# Nanobody variants against a Campylobacter heavy-metal-associated domain protein

The nanobody covers a helix and the neighbouring loops of a heavy-metal-associated domain-containing protein from an unclassified Campylobacter. A leucine and a phenylalanine give this surface a hydrophobic middle, with lysines around the rim.

Target sequence: MRKILLLSLVCGALFAQREIEIQVGKIHCNLCAASIKFALQKCEGVISVEAKEGEKKAVVIAEDSADTNAMIEALKNAKYEKAKILSIKQK

Starting nanobody: DVQLVESGGGLVQPGGSLRLSCAASGRTSSIYVLGWFRQAPGKEREFIGAIDLSDGDPYYALSEYGRFTISRDNSKNTLYLQMNSLRPEDTAVYYCAALRASDDERAEPKVYWGQGTLVTVSS

In silico complex, binder last:
Amino acid sequence: MRKILLLSLVCGALFAQREIEIQVGKIHCNLCAASIKFALQKCEGVISVEAKEGEKKAVVIAEDSADTNAMIEALKNAKYEKAKILSIKQK
Amino acid sequence: DVQLVESGGGLVQPGGSLRLSCAASGRTSSIYVLGWFRQAPGKEREFIGAIDLSDGDPYYALSEYGRFTISRDNSKNTLYLQMNSLRPEDTAVYYCAALRASDDERAEPKVYWGQGTLVTVSS
Repeated sequence: MRKILLLSLVCGALFAQREIEIQVGKIHCNLCAASIKFALQKCEGVISVEAKEGEKKAVVIAEDSADTNAMIEALKNAKYEKAKILSIKQK
Repeated sequence: DVQLVESGGGLVQPGGSLRLSCAASGRTSSIYVLGWFRQAPGKEREFIGAIDLSDGDPYYALSEYGRFTISRDNSKNTLYLQMNSLRPEDTAVYYCAALRASDDERAEPKVYWGQGTLVTVSS
């Protein structure tokens, strides 16, 4: 009984991540995509960043505790002044 | 107003190594990312990786991770690509690229390209 309950709690905690979509404006080149990745990957709790030439958003996988305001500030410092959160989904 | 000149390409056997250089000149003070790309004949230009000039941290595309190393010299005006364990599929024209902040804060950053250096990996 206790062993099954503890296993369930541990399994639940292992998947506490969020998928965050962030507007960045049209990404005109792969080097621009790299600059977005640089800015976001430096934020605490960020696990992965997807940014592609031709897209208008970046997709971030992050820990639930990650600060999305810090992500927006990092993008603004990297000259993505119109950055804003589009969605946050539990993974 | 930014010029990028690649050098170090050539013919090399499979398993060999090459070090490419990219010299940046002109209005370099607002460059904040430098990167390497390659384009094989008949294929789209492929991103290899880049370096953030503010702290020197590199970023690599996963498919080339471990064989290629991006670095720069202490002057910050030269970017390097060390390529090890070369394979015939690495045959391409290699391009340096720079991302420069616009003087107008609302304008998008500008991308500058070198003319490329040819790497041929052939047995």

At the outset, binder V33, F37 and L99 surround target L31, while binder V33, A50, D52 and Y59 meet target F38. Binder D52 and D55 form salt bridges with target K42. Numbering is sequential along each chain and follows no antibody scheme. Every structure and effect here comes from computational prediction, not from measurement.

1. The swap A50->V enlarges a CDR2 alanine that rests against target F38. Predicted binding is greatly reduced, and the mutant cannot be placed reliably on the target. Probably the space beside the ring fits a methyl group but not a branched side chain.

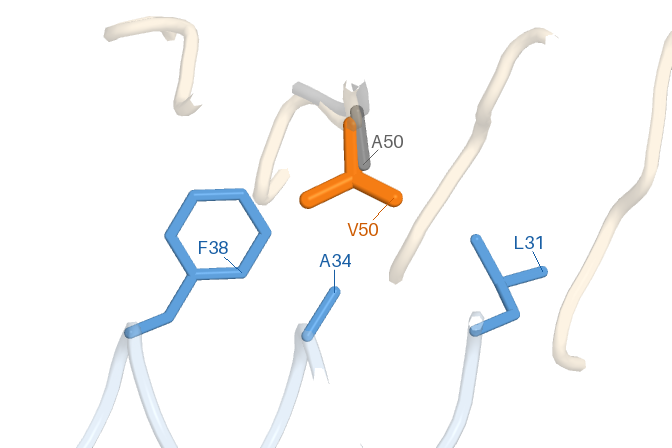
A50->V laid onto the earlier pose, with the old side chain gray, the new one orange, and target L31, A34 and F38 blue. Here and below, any dashes link polar atoms that lie close in one sampled model; some don't hold up in repeat predictions, and the text doesn't count them.

2. In CDR3, L99->M replaces a leucine lying against target L31 and C32. The modelled interaction gets much weaker. No dependable pose emerges, and since methionine is also hydrophobic, leucine's particular shape seems to matter.

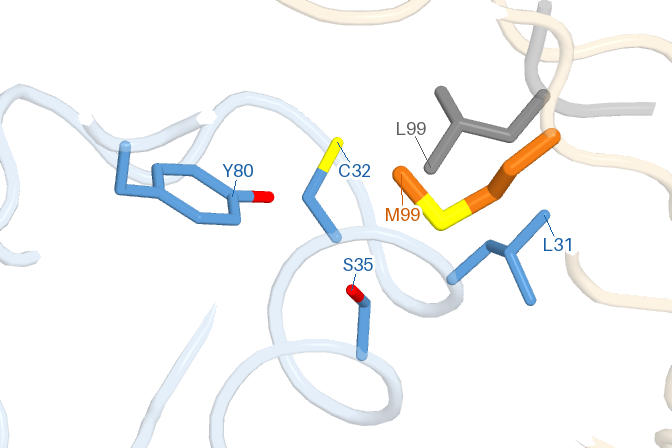
L99->M with target L31, C32, S35 and Y80.

3. Next door, A98->V alters a residue that only grazes target L31. Predicted binding is essentially unchanged, and the start remains the running best. Valine is just as peripheral, which may be why its bulk is tolerated.

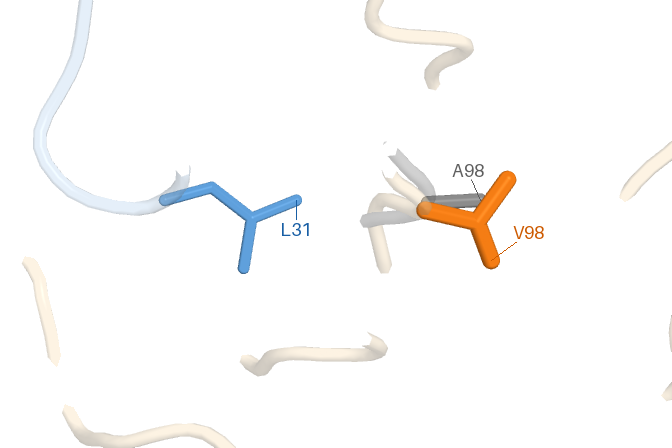
A98->V with target L31.

4. S102->D puts a negative charge at a CDR3 position with no persistent target contact. The modelled interaction stays about the same, and the swap is not kept. The aspartate finds no steady partner either, despite the target's lysines.

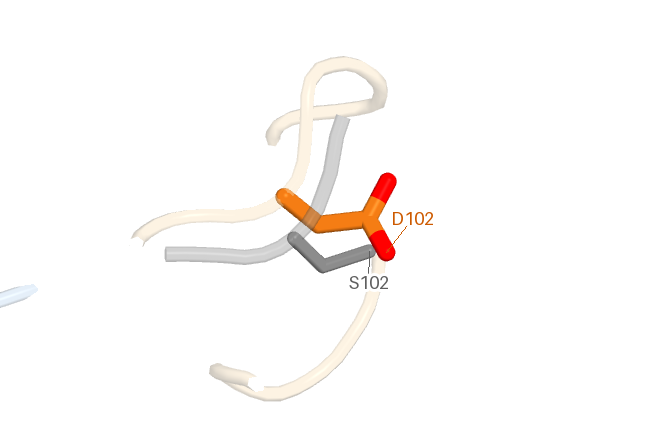
S102->D, with no target residue near enough to draw.

5. G35->H adds a ring at a CDR1 glycine that lightly brushes target L31. This is predicted to weaken binding severely. The complex has no reliable arrangement, possibly because the leucine needs the room that glycine leaves open.

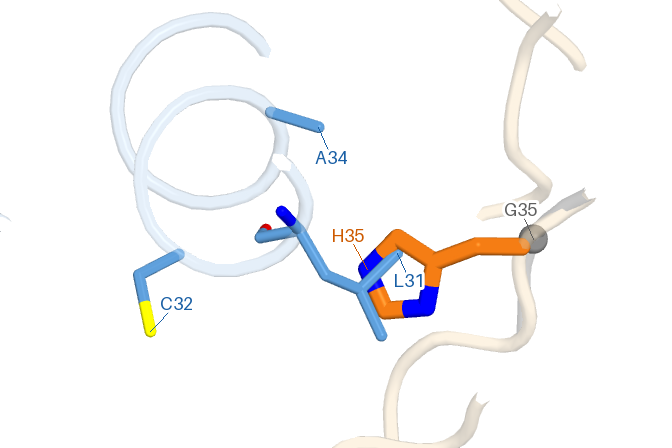
G35->H laid onto the earlier pose, with target L31, C32 and A34.

6. This mutant pairs L99->F, at the contact with target L31 and C32, with E105->K, a CDR3 charge reversal just within reach of target E81. It is expected to be a far weaker binder, and its placement is uncertain. The methionine result casts suspicion on position 99, but the two swaps cannot be separated.

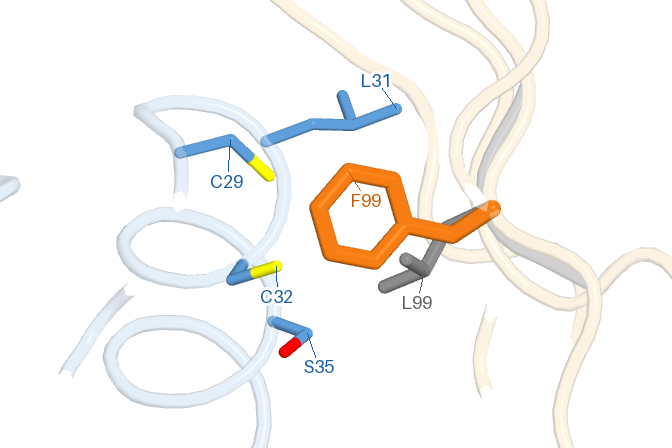
L99->F laid onto the earlier pose, with target C29, L31, C32 and S35.

7. L34->M changes a CDR1 leucine that hardly reaches target L31. Predicted binding is greatly improved, and this mutant becomes the running best. Methionine stays marginal to the interface and binder F37 loses its contact with target N30, so the contacts do not explain the gain. This position usually points into the nanobody core, and may influence how CDR1 sits.

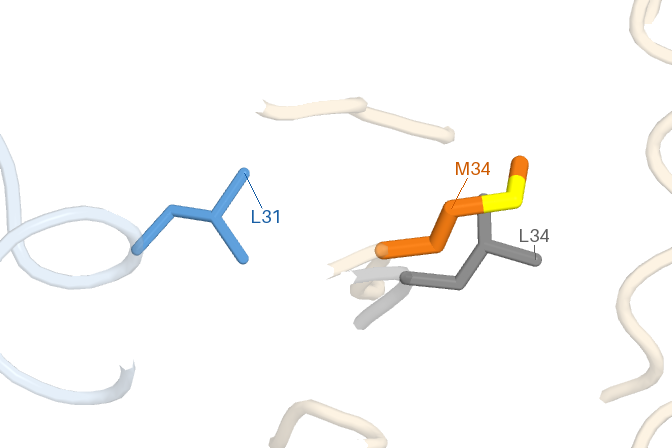
L34->M with target L31.

8. In CDR2, P58->T replaces a proline on the fringe of target F38. The swap is predicted to strengthen binding and is carried forward. Threonine remains on the fringe, but binder D57 now lies against target F38, and binder P109 against target K79. Releasing the proline's backbone constraint may let the nanobody settle more closely.

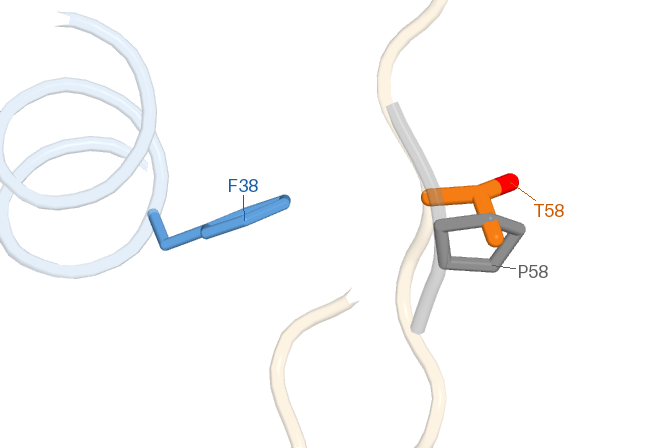
P58->T with target F38.

9. D57->T removes the charge from the CDR2 residue that now leans on target F38. Predicted binding holds level, so aspartate stays. Threonine meets the same ring, suggesting that this contact does not depend on a carboxylate.

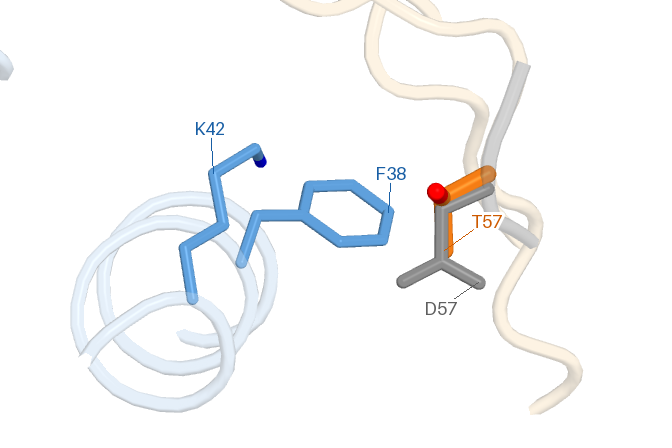
D57->T with target F38 and K42.

10. I51->M exchanges a CDR2 isoleucine that makes only glancing contact with target F38. The mutant is expected to bind about as well as the running best and is set aside. Methionine is equally remote, so the target probably sees little difference.

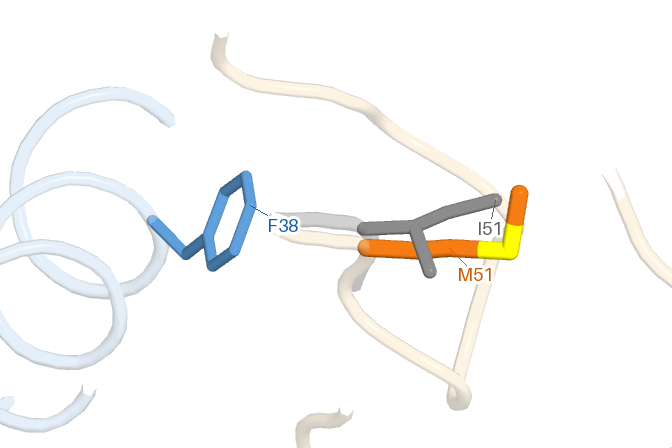
I51->M with target F38.

11. Y59->Q and E105->Y come together. The CDR2 tyrosine hydrogen-bonds to target K37 and lies along K37 and F38, while the CDR3 glutamate skims target E81. Predicted binding is about unchanged, and neither swap is retained. Glutamine still covers target K37 and F38, and adds packing and a backbone hydrogen bond at target A34, perhaps offsetting the lost bond. Binder Y105 remains peripheral.

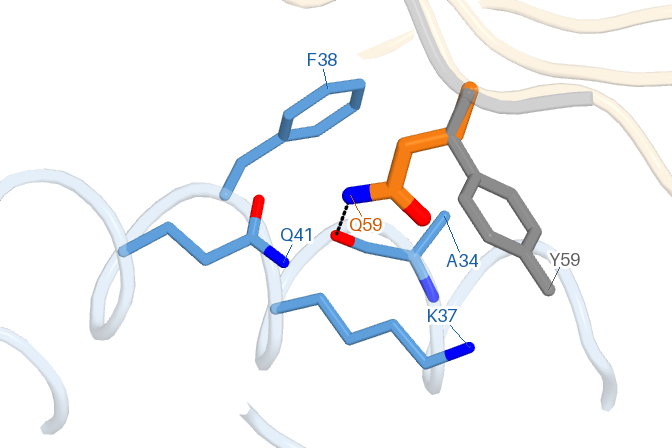
Y59->Q with target A34, K37, F38 and Q41.

12. V111->M lengthens a CDR3 side chain that sits against target C29. The modelled interaction gets weaker. Methionine reaches target L31 as well as C29, and binder F37 regains target N30. However, binder Y32 loses a hydrogen bond to the backbone of target A78, and binder A101 and P109 leave target K79. The longer side chain may tip the nanobody away from that loop.

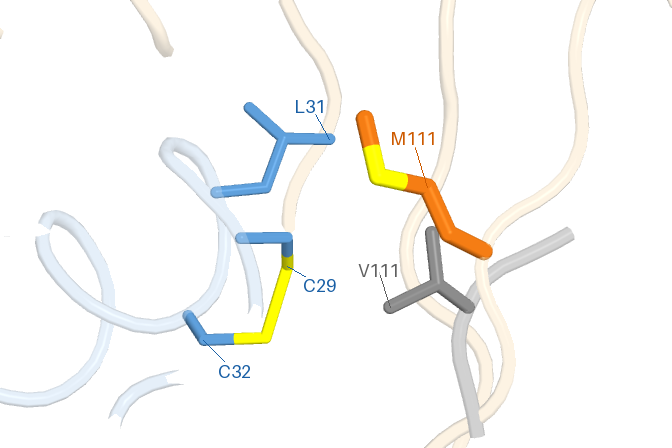
V111->M with target C29, L31 and C32.

13. Y59->W puts a larger ring in place of the tyrosine that spans target K37 and F38. The result is expected to be a weaker binder. Tryptophan covers target A34, K37 and F38 but makes no hydrogen bond, whereas both tyrosine and glutamine do. The missing polar contact or the added bulk could be responsible.

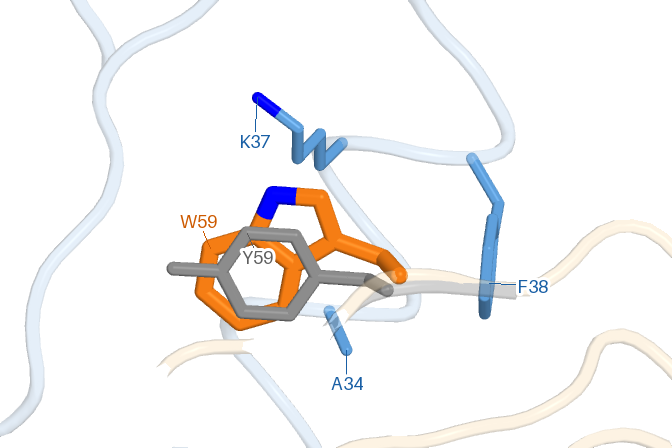
Y59->W with target A34, K37 and F38.

14. Y32->L replaces the CDR1 tyrosine bonded to the backbone of target A78, and E108->D shortens a CDR3 glutamate that by now only brushes target H28. Predicted binding is improved, and both swaps join the running best. Binder L32 rests on target K79, while binder D108 and P109 meet target Y80. Closer packing along this loop plausibly outweighs the lost hydrogen bond, though neither swap can be credited alone.

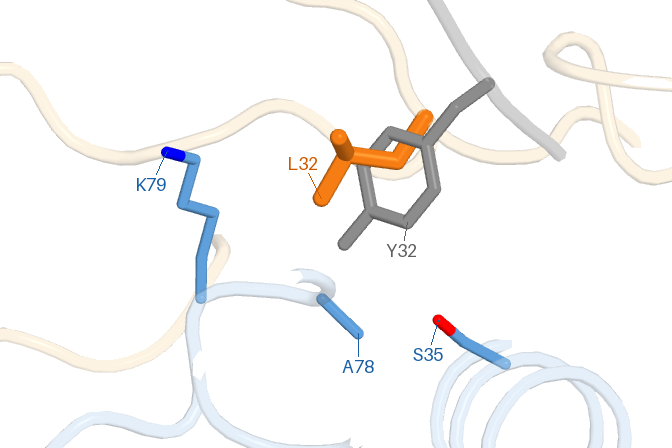
Y32->L with target S35, A78 and K79.

15. V33->I adds a carbon to the CDR1 valine nestled among target L31, S35 and F38. The swap is predicted to weaken binding sharply. Isoleucine also touches target A34, but binder D108 comes off target Y80, and binder V111 off target C29. Even a little extra volume in the centre seems to prop CDR3 away.

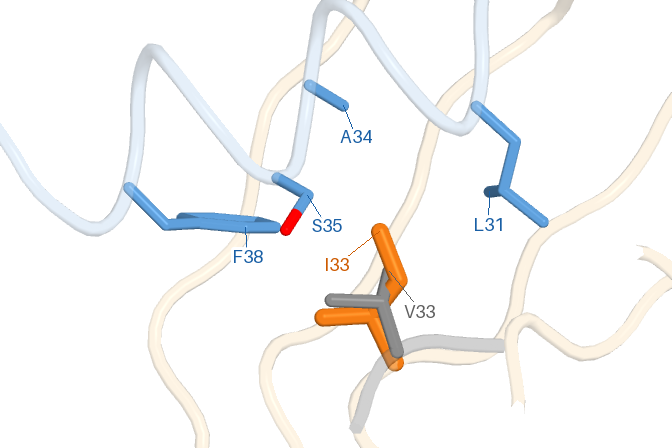
V33->I with target L31, A34, S35 and F38.

16. V33->W places an indole at that same contact with target L31, S35 and F38. The modelled interaction gets far weaker. Tryptophan also reaches target A34, while binder F47 loses target L31, and binder A50 and D52 lose target F38. As with isoleucine, the larger residue apparently gains its contacts at the expense of others.

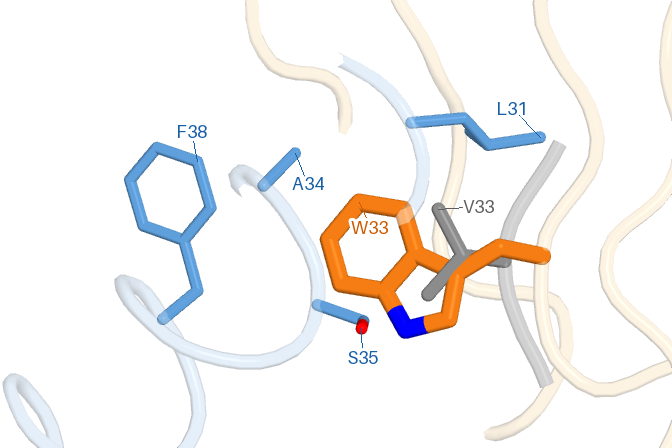
V33->W with target L31, A34, S35 and F38.

17. D55->N neutralizes a CDR2 aspartate that forms a salt bridge with target K42. Predicted binding shows no real change, and the running best stands. Asparagine scarcely reaches the lysine, but binder S54 now hydrogen-bonds to it, which may compensate.

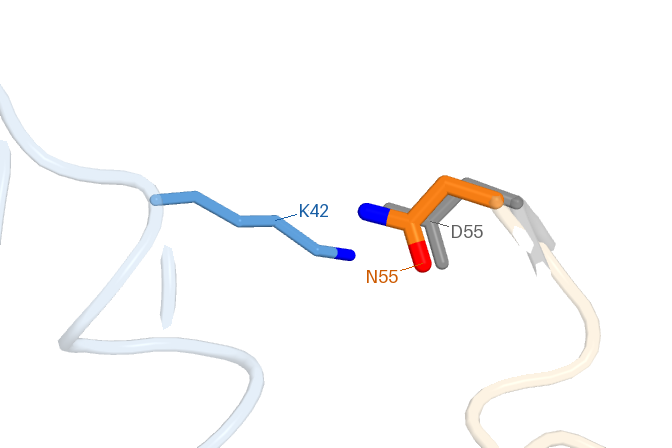
D55->N with target K42.

18. T58->F changes the CDR2 threonine at the edge of target F38, and V111->T puts a hydroxyl on the CDR3 residue beside target C29. This mutant is expected to be a much weaker binder. Both positions keep their contacts, yet binder F47 no longer packs against target L31, nor binder Y59 against target K37. Either the bulky ring or the added polarity might shift the nanobody on the helix.

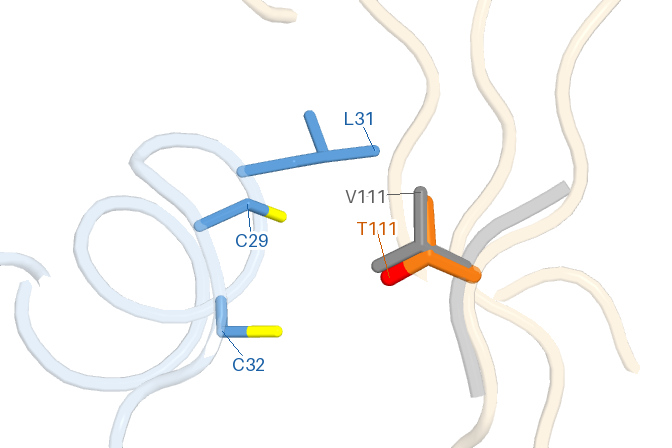
V111->T with target C29, L31 and C32.

The best design overall is mutant 14, which carries Y32->L, L34->M, P58->T and E108->D. Its interface is modelled with confidence, and it is predicted to bind far more strongly than the start.

Final nanobody: DVQLVESGGGLVQPGGSLRLSCAASGRTSSILVMGWFRQAPGKEREFIGAIDLSDGDTYYALSEYGRFTISRDNSKNTLYLQMNSLRPEDTAVYYCAALRASDDERADPKVYWGQGTLVTVSS

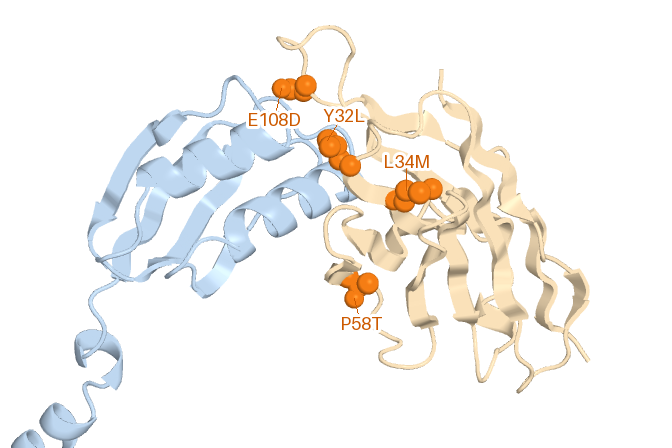
The final complex, with the target pale blue, the binder pale orange, and side chains that differ from the start as orange spheres.

The predictions favor a close fit around target L31 and F38. On the binder, that means valine at 33, glycine at 35, alanine at 50 and leucine at 99, supported by framework F37 and F47, with a compact valine at 111 against target C29. Methionine at binder 34 and threonine at 58 are also favored, apparently through indirect effects.

Toward the rim, the models prefer binder L32 and D108, tested only as a pair, which join P109 against target K79 and Y80. Binder position 59 seems to suit a side chain that both packs and hydrogen-bonds. Binder D52 and D55 pair with target K42, although the charge at 55 appears dispensable. The main thing to avoid is extra bulk facing the helix, where a new local contact can cost others across the interface.